# Fitting a helical minibinder to an SRPBCC domain

How does a small protein grip a greasy surface in one definite orientation? Burying nonpolar side chains is favorable, but offers little of the directionality of hydrogen bonds. Our target, a ligand-binding SRPBCC domain-containing protein from Cytophagales, poses this problem with phenylalanine-rich loops beside a largely hydrophobic helical stretch that ends in basic residues.

Target sequence: MRILVSTRVQASCLVVKSGFTEQLFLSLNPPFPPVKLLRFDGCEKGDWVALDLNFLLFRQQWISEITEVSEEAASWSFVDIGRKLPFFLKTWEHRHSVKQVGEGAEIVDAIRFTTGSLVSDLLLYPILWVQFLYRKPIYKRWFNKKPA

Starting binder: MASERERQREMARRFQMFMMLMWIAFLLLMALQSNASSAGEDDKESASEQLEEAEELLARAIEEFRQFFREYEREYR

The two are predicted to dock like this:
């Protein structure tokens, strides 16, 4: 399954890139399940991110590795790959992209995942889609601080 | 303004409630699906009917969320 969510912001690509900090990632946590950040190395190739997800009756871990970073004159992106995933996921790839658009930027979250079953994929898709839609107002609050 | 903050908090709480309900429904469907696979014949028929009902309820909840999301997207475009 593939999810693509795009957010337009007023800050430049370079400003957005410098704002991809641990504090931003904590603010991007979904409203449910509660997430505890166990490890955050940064956004460089070989960096690891580890999360503890609390589904109230049980916990799951989500551990990702950044496997690719690309930087060009007007864009920046990196890819994280799920290395340890919740029991309902088999694969996870998340491309984070920021590119310059006029004086501002476009932040793109592009996800590829599978649960191993078409039925489970279709049921999980809207849940994950909602999680990434939740990021849009957060990106705008973080990067739309100055009017044009 | 205070009313804009209250509206944003209400939107966030509604978002959280939808997310929690959708996750609970998904996890219940995964559990029912697993039980149906390992159940006996009588239990298989009942579990299969429960699975179909849960899938229909989840599909309706997703559709209601899509209507809510159109309102959300307009506000945060």
């Amino acid at each position: 399954m593939r999810i693509l969510v795009s957010t337009r912001v007023q800050a430049s690509c370079l400003v957005v890139k410098s704002g991809f900090t641990e504090q931003l990632f904590l603010s991007l946590n979904p409203p449910f399940p509660p997430v505890k950040l166990l490890r955050f190395d940064g956004c460089e190739k070989g960096d690891w991110v580890a999360l503890d997800l609390n589904f109230l009756l049980f916990r799951q871990q989500w551990i990702s590795e950044i496997t690719e970073v690309s930087e060009e004159a007007a864009s920046w992106s990196f890819v994280d790959i799920g290395r340890k995933l919740p029991f309902f996921l088999k694969t996870w790839e998340h491309r984070h992209s920021v590119k310059q658009v006029g004086e501002g930027a476009e932040i793109v979250d592009a996800i590829r995942f599978t649960t191993g079953s078409l039925v489970s994929d279709l049921l999980l898709y809207p849940i994950l889609w909602v999680q990434f839609l939740y990021r849009k107002p957060i990106y705008k609050r973080w990067f739309n601080k100055k009017p044009a | 303004m205070a009313s804009e903050r209250e509206r944003q908090r209400e939107m966030a709480r509604r978002f959280q409630m939808f997310m929690m309900l959708m996750w609970i429904a998904f996890l219940l469907l995964m559990a029912l699906q697993s039980n149906a696979s390992s159940a006996g014949e009588d239990d298989k028929e009942s579990a299969s009917e429960q699975l179909e009902e849960a899938e229909e309820l989840l599909a309706r909840a997703i559709e209601e969320f899509r209507q809510f999301f159109r309102e959300y997207e307009r506000e945060y475009r």

All structures and outcomes here are computed predictions, unverified by measurement. Each step alters the baseline, the best design so far, and only an improvement is carried forward. Residues belong to the binder unless marked as the target's.

## The two binder helices

Problem 1. What would you expect p.Phe26Met to do to binding, if anything?

Solution. It is predicted to weaken it. Phe26, on the first helix, lies against target Phe88, Leu123, Leu124 and Ile127. With methionine the binder has no reliable placement, perhaps because a flexible chain cannot replace that broad ring.

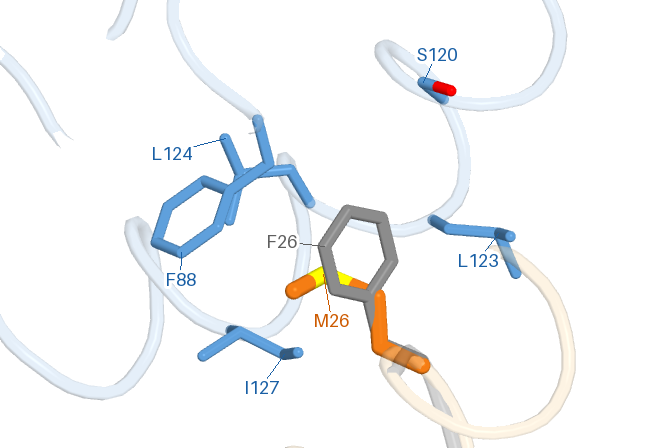
p.Phe26Met, old side chain gray and new orange, with target Phe88, Leu123, Leu124 and Ile127 in blue. These views use one predicted model apiece and draw its polar contacts as dashes; the text counts only contacts that most of the models share.

Problem 2. What do p.Phe65Tyr and p.Tyr76Gln do to the complex?

Solution. They weaken it in the model. On the second helix, Phe65 touches target Val130 and Tyr76 covers target Pro137. The variant's position is uncertain; either added polarity or the lost ring could be responsible.

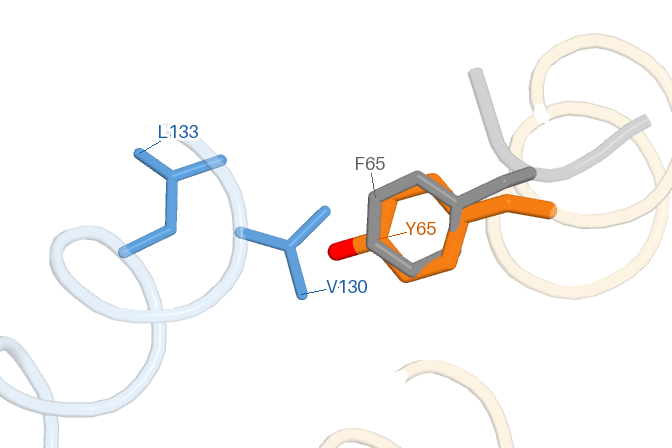
p.Phe65Tyr, overlaid on the earlier pose, near target Val130 and Leu133.

Problem 3. Your verdict on p.Trp23Phe, p.Leu58Phe and p.Glu73Asp: tighter, looser or the same?

Solution. Tighter, by prediction, and this becomes the baseline. Phe23 keeps target Phe32, Phe55, Phe88 and Ile127 while releasing target Pro33 and Leu124. Position 58 still meets target Leu123. Where glutamate had no lasting partner, Asp73 touches target Leu133 and forms a salt bridge with target Lys136. That pairing plausibly helps, though no substitution is isolated.

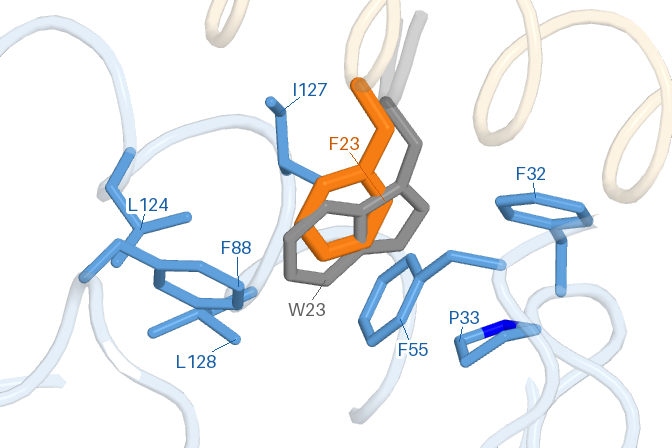
p.Trp23Phe among target Phe32, Phe55, Phe88 and Ile127.

Problem 4. How would you rate p.Met19Ser?

Solution. Neutral for predicted binding, so methionine stays. Serine retains target Pro31 and Phe32 but loses target Ile127, Val130 and Gln131. New contacts elsewhere, including Met22 against target Val130, may compensate.

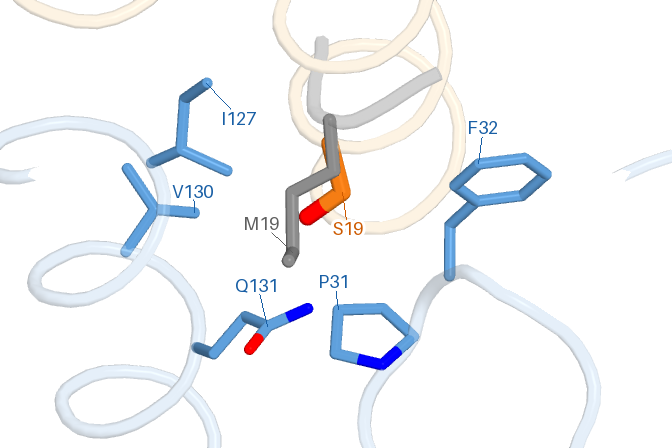
p.Met19Ser beside target Pro31, Phe32 and Val130.

Problem 5. Does binding get better or worse with p.Phe69Ala?

Solution. Worse, the model suggests. Phe69 spans target Trp129, Val130 and Leu133, whereas alanine reaches only the tryptophan, probably leaving hydrophobic surface poorly covered.

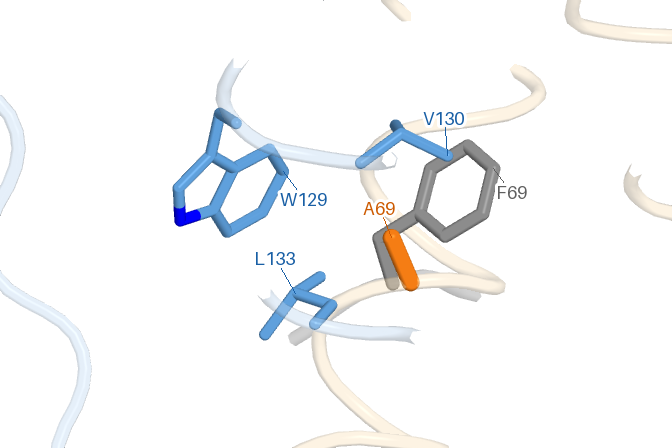
p.Phe69Ala facing target Trp129, Val130 and Leu133.

## The aromatic face

Problem 6. What would you expect from p.Gln16Met, p.Phe23Met and p.Phe69Leu?

Solution. Much weaker predicted binding. Gln16 touches target Pro31, Phe23 sits among the target's loop phenylalanines, and Phe69 covers the target helix. No dependable arrangement emerges afterward, suggesting that hydrophobicity without the matching shape is insufficient.

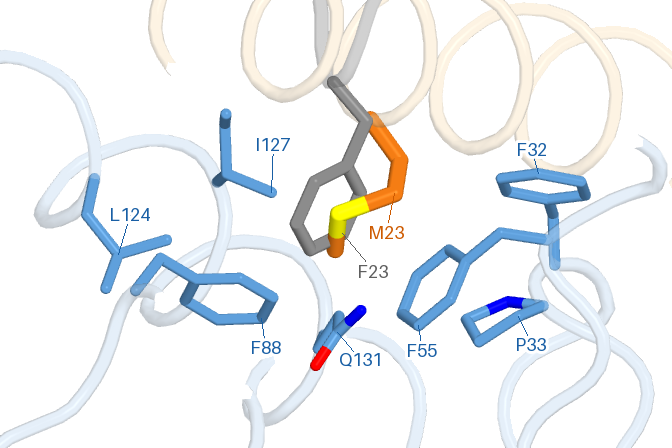
p.Phe23Met among target Phe32, Phe55 and Phe88.

Problem 7. What does p.Tyr76Phe do to the strength of the complex?

Solution. It is predicted to weaken it greatly, leaving the docking unresolved. Tyr76 rests on target Lys136, Pro137 and Lys140, and its backbone hydrogen-bonds to target Lys136. Phenylalanine could seemingly do likewise, so these contacts do not explain the loss.

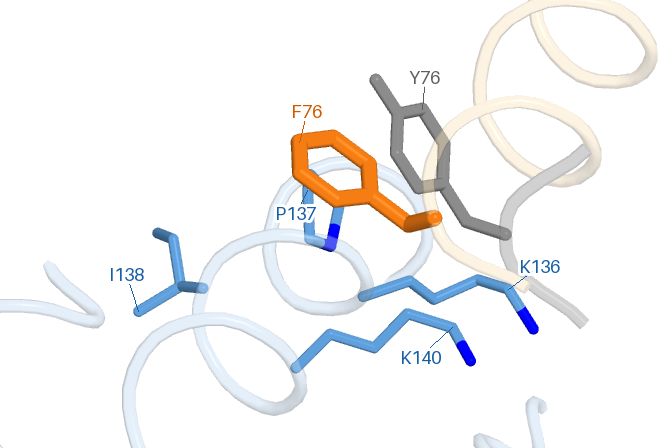
p.Tyr76Phe, overlaid on the earlier pose, by target Lys136, Pro137 and Lys140.

Problem 8. Tighter, looser or the same with p.Phe15His and p.Phe23Trp?

Solution. Far looser as modelled, with no settled orientation. Phe15 contacts target Pro31, Val130 and Tyr134, while Phe23 faces the target's aromatic loops. The starting binder accommodates Trp23, so suspicion falls, without proof, on polar histidine in a nonpolar patch.

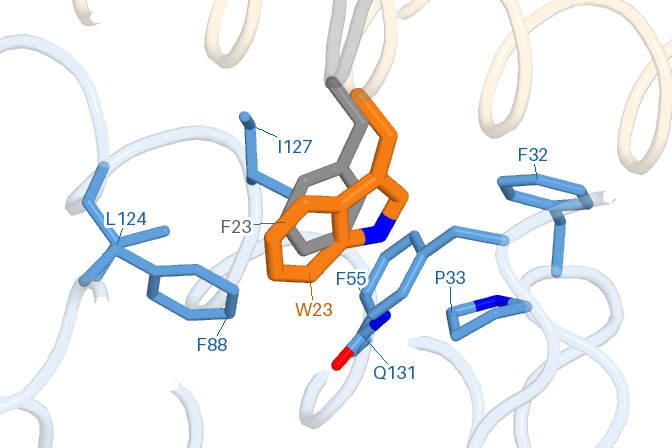
p.Phe23Trp near target Phe32, Pro33, Phe55 and Phe88.

Problem 9. How do you rate p.Phe69Asn with p.Tyr72Leu?

Solution. Very harmful to predicted binding. Tyr72 covers target Leu133, Tyr134 and Pro137, adjoining the patch under Phe69. Removing both rings probably strips support from the second helix, and the binder cannot be placed reliably.

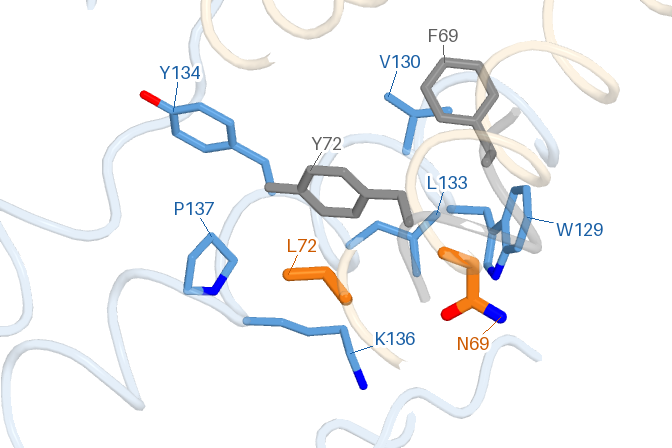
p.Phe69Asn and p.Tyr72Leu, overlaid on the earlier pose, along target Trp129, Leu133 and Pro137.

## The rim and the central patch

Problem 10. Can you tell whether p.Asn35Ala makes binding better or worse?

Solution. Better, by prediction, and Ala35 joins the baseline. Neither residue holds a lasting target contact, so the interface offers no explanation. Alanine's preference for helices may steady the first helix.

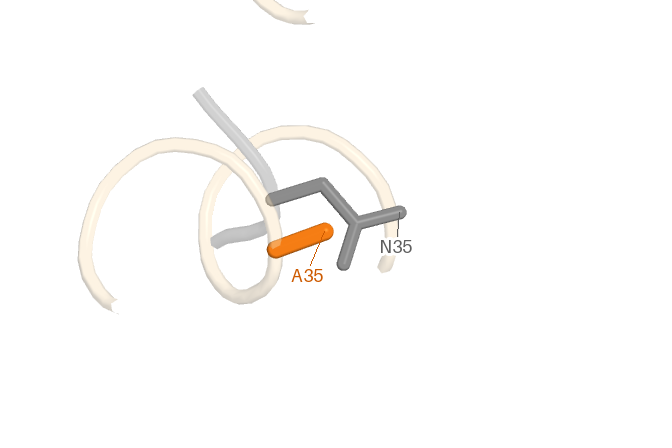
p.Asn35Ala, with no target residue close enough to draw.

Problem 11. What might p.Gln16Gly, p.Gln33Asp and p.Phe58Gln do to binding?

Solution. They are expected to weaken it sharply. Gly16 only grazes target Pro31 and Phe32, and Asp33 loses a faint touch on target Ser117 and Ser120. Gln58 abandons the ring's packing against target Leu123 and Ile127, plausibly the main cost, though it is not tested alone.

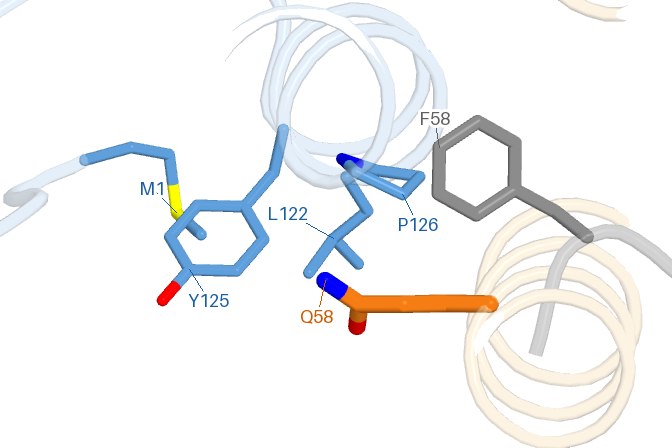
p.Phe58Gln, with the old binder overlaid on the new pose, near target Leu122, Tyr125 and Pro126.

Problem 12. What do p.Met19Tyr, p.Phe58Ile and p.Tyr72Leu do to the complex?

Solution. They greatly weaken it in the model, and its geometry becomes uncertain. Tyrosine may crowd methionine's space between target Phe32 and Val130, while the other substitutions remove rings from target Leu123 and Pro137.

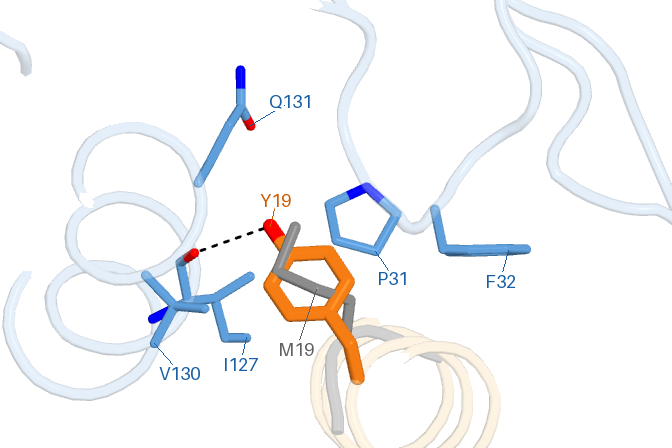
p.Met19Tyr among target Phe32, Ile127 and Val130.

Problem 13. What is your verdict on p.Phe69Val?

Solution. Much looser predicted binding, with no clear docking. Valine probably cannot span target Trp129, Val130 and Leu133 as the ring does. Since the smaller alanine costs less, valine's branching, which suits helices poorly, may also matter.

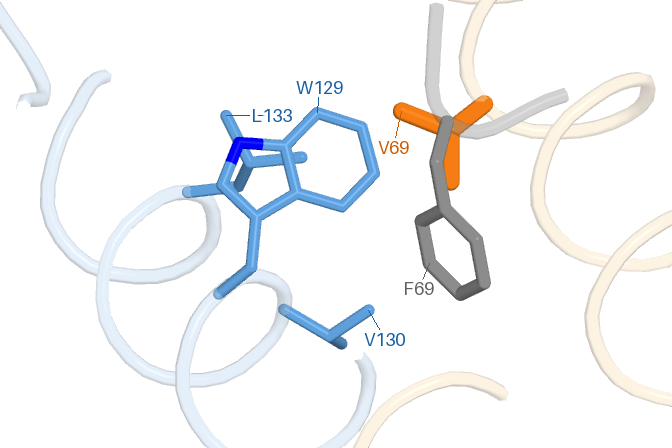
p.Phe69Val, overlaid on the earlier pose, facing target Trp129, Val130 and Leu133.

Problem 14. How would you rate p.Met30Lys with p.Arg77Lys?

Solution. Harmful, the model suggests. Lys30 keeps target Phe88 and adds a hydrogen bond to target Ser120. Terminal Lys77 preserves a backbone hydrogen bond with target Arg8 while easing a close approach of like charges. These apparent gains leave the result unexplained; partly burying Lys30's charge may outweigh them.

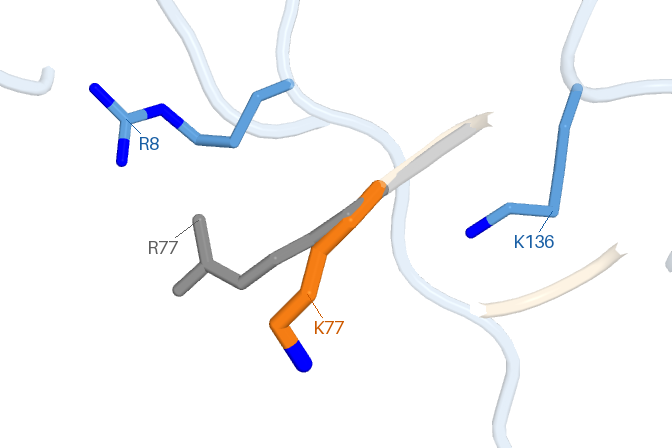
p.Arg77Lys near target Arg8 and Lys136.

## The first helix and the target loops

Problem 15. Does binding improve or worsen with p.Met20Asp and p.Phe26Met?

Solution. It is predicted to worsen greatly. Asp20 loses methionine's contact with target Phe32, and Met26 retains only target Ile127 from the ring's broad footprint. Both changes plausibly uncover greasy surface.

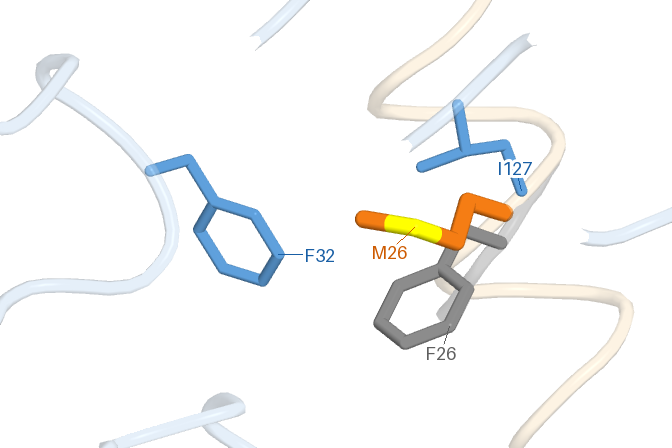
p.Phe26Met, with the old binder overlaid on the new pose, near target Phe32 and Ile127.

Problem 16. What would you expect of p.Phe15Tyr and p.Leu29Val?

Solution. Far weaker modelled binding, without a trustworthy placement. The added hydroxyl may fit poorly where Phe15 meets target Val130 and Tyr134, or valine may fall short of Leu29's partner, target Leu123.

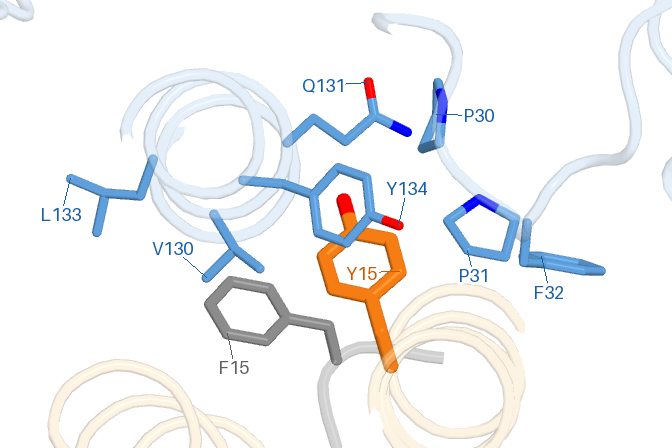
p.Phe15Tyr beside target Pro31, Val130 and Tyr134.

Problem 17. What do p.Gln16Gly and p.Met19Leu do to the complex?

Solution. They are predicted to strengthen it, and both enter the baseline. Glycine largely releases target Pro31, which Leu19 picks up while keeping target Phe32, Ile127, Val130 and Gln131. Met20 also gains target Leu56. Leucine may fit more snugly beside a smaller neighbor, but their contributions cannot be separated.

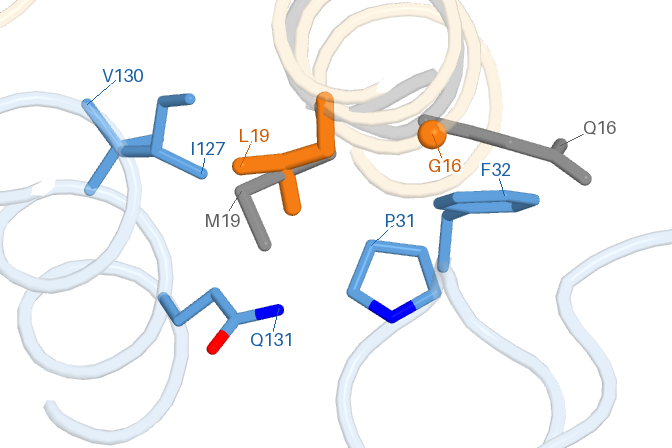
p.Gln16Gly and p.Met19Leu by target Pro31, Phe32 and Val130.

Problem 18. Your verdict on p.Phe15Ile, p.Leu27Phe and p.Phe58His?

Solution. Looser, by prediction. Phe27 adds target Phe55 and Phe88 to leucine's partners, target Phe58 and Phe87. However, Ile15 trades target Val130 for target Pro31, and binder His58 loses target Ile127 while hydrogen-bonding to the backbone of target Leu123. The gains apparently fail to repay the losses.

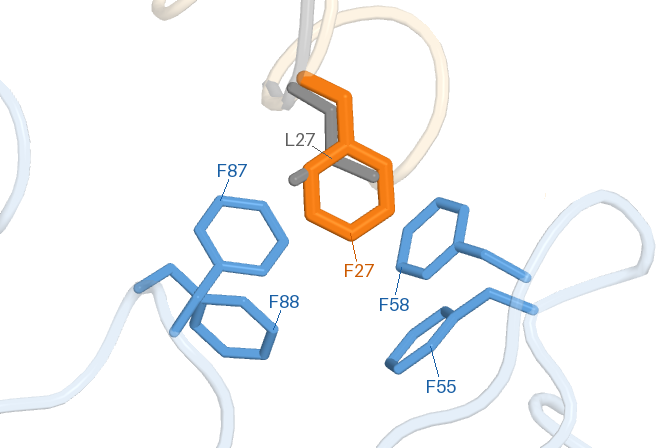
p.Leu27Phe among target Phe55, Phe58, Phe87 and Phe88.

## The whole interface

The best design comes from step 17 and is predicted to bind far better than the start. It carries p.Gln16Gly, p.Met19Leu, p.Trp23Phe, p.Asn35Ala, p.Leu58Phe and p.Glu73Asp.

Final binder: MASERERQREMARRFGMFLMLMFIAFLLLMALQSAASSAGEDDKESASEQLEEAEELFARAIEEFRQFFREYDREYR

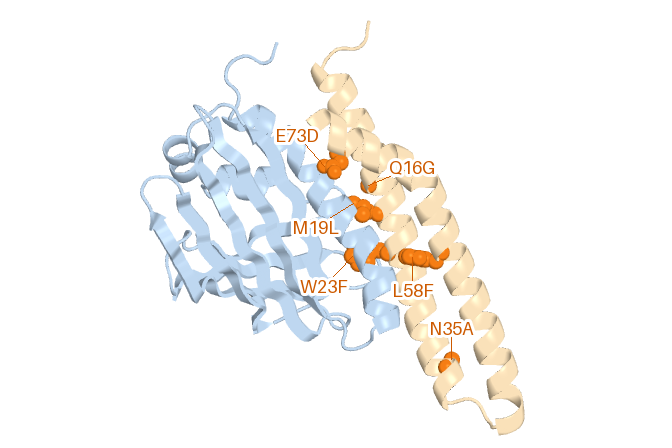
The final complex, target pale blue and binder pale orange, with side chains that differ from the start as orange spheres.

What does this target want? Along the first helix, the predictions favor phenylalanine at 15, 23 and 26, with Leu19 and Met20, covering the target's loops and neighboring helix. Position 19 also tolerates serine, and alanine suits position 35, outside the interface. Along the second helix, they favor Phe58, Phe69, Tyr72 and Tyr76, with Asp73 opposite target Lys136.

Single substitutions support Phe26, Ala35, Phe69 and Tyr76 most directly; the other preferences rest on combined changes. The predictions argue against replacing the interface rings with aliphatic chains, bringing charge onto the greasy center, and treating tyrosine and phenylalanine as interchangeable.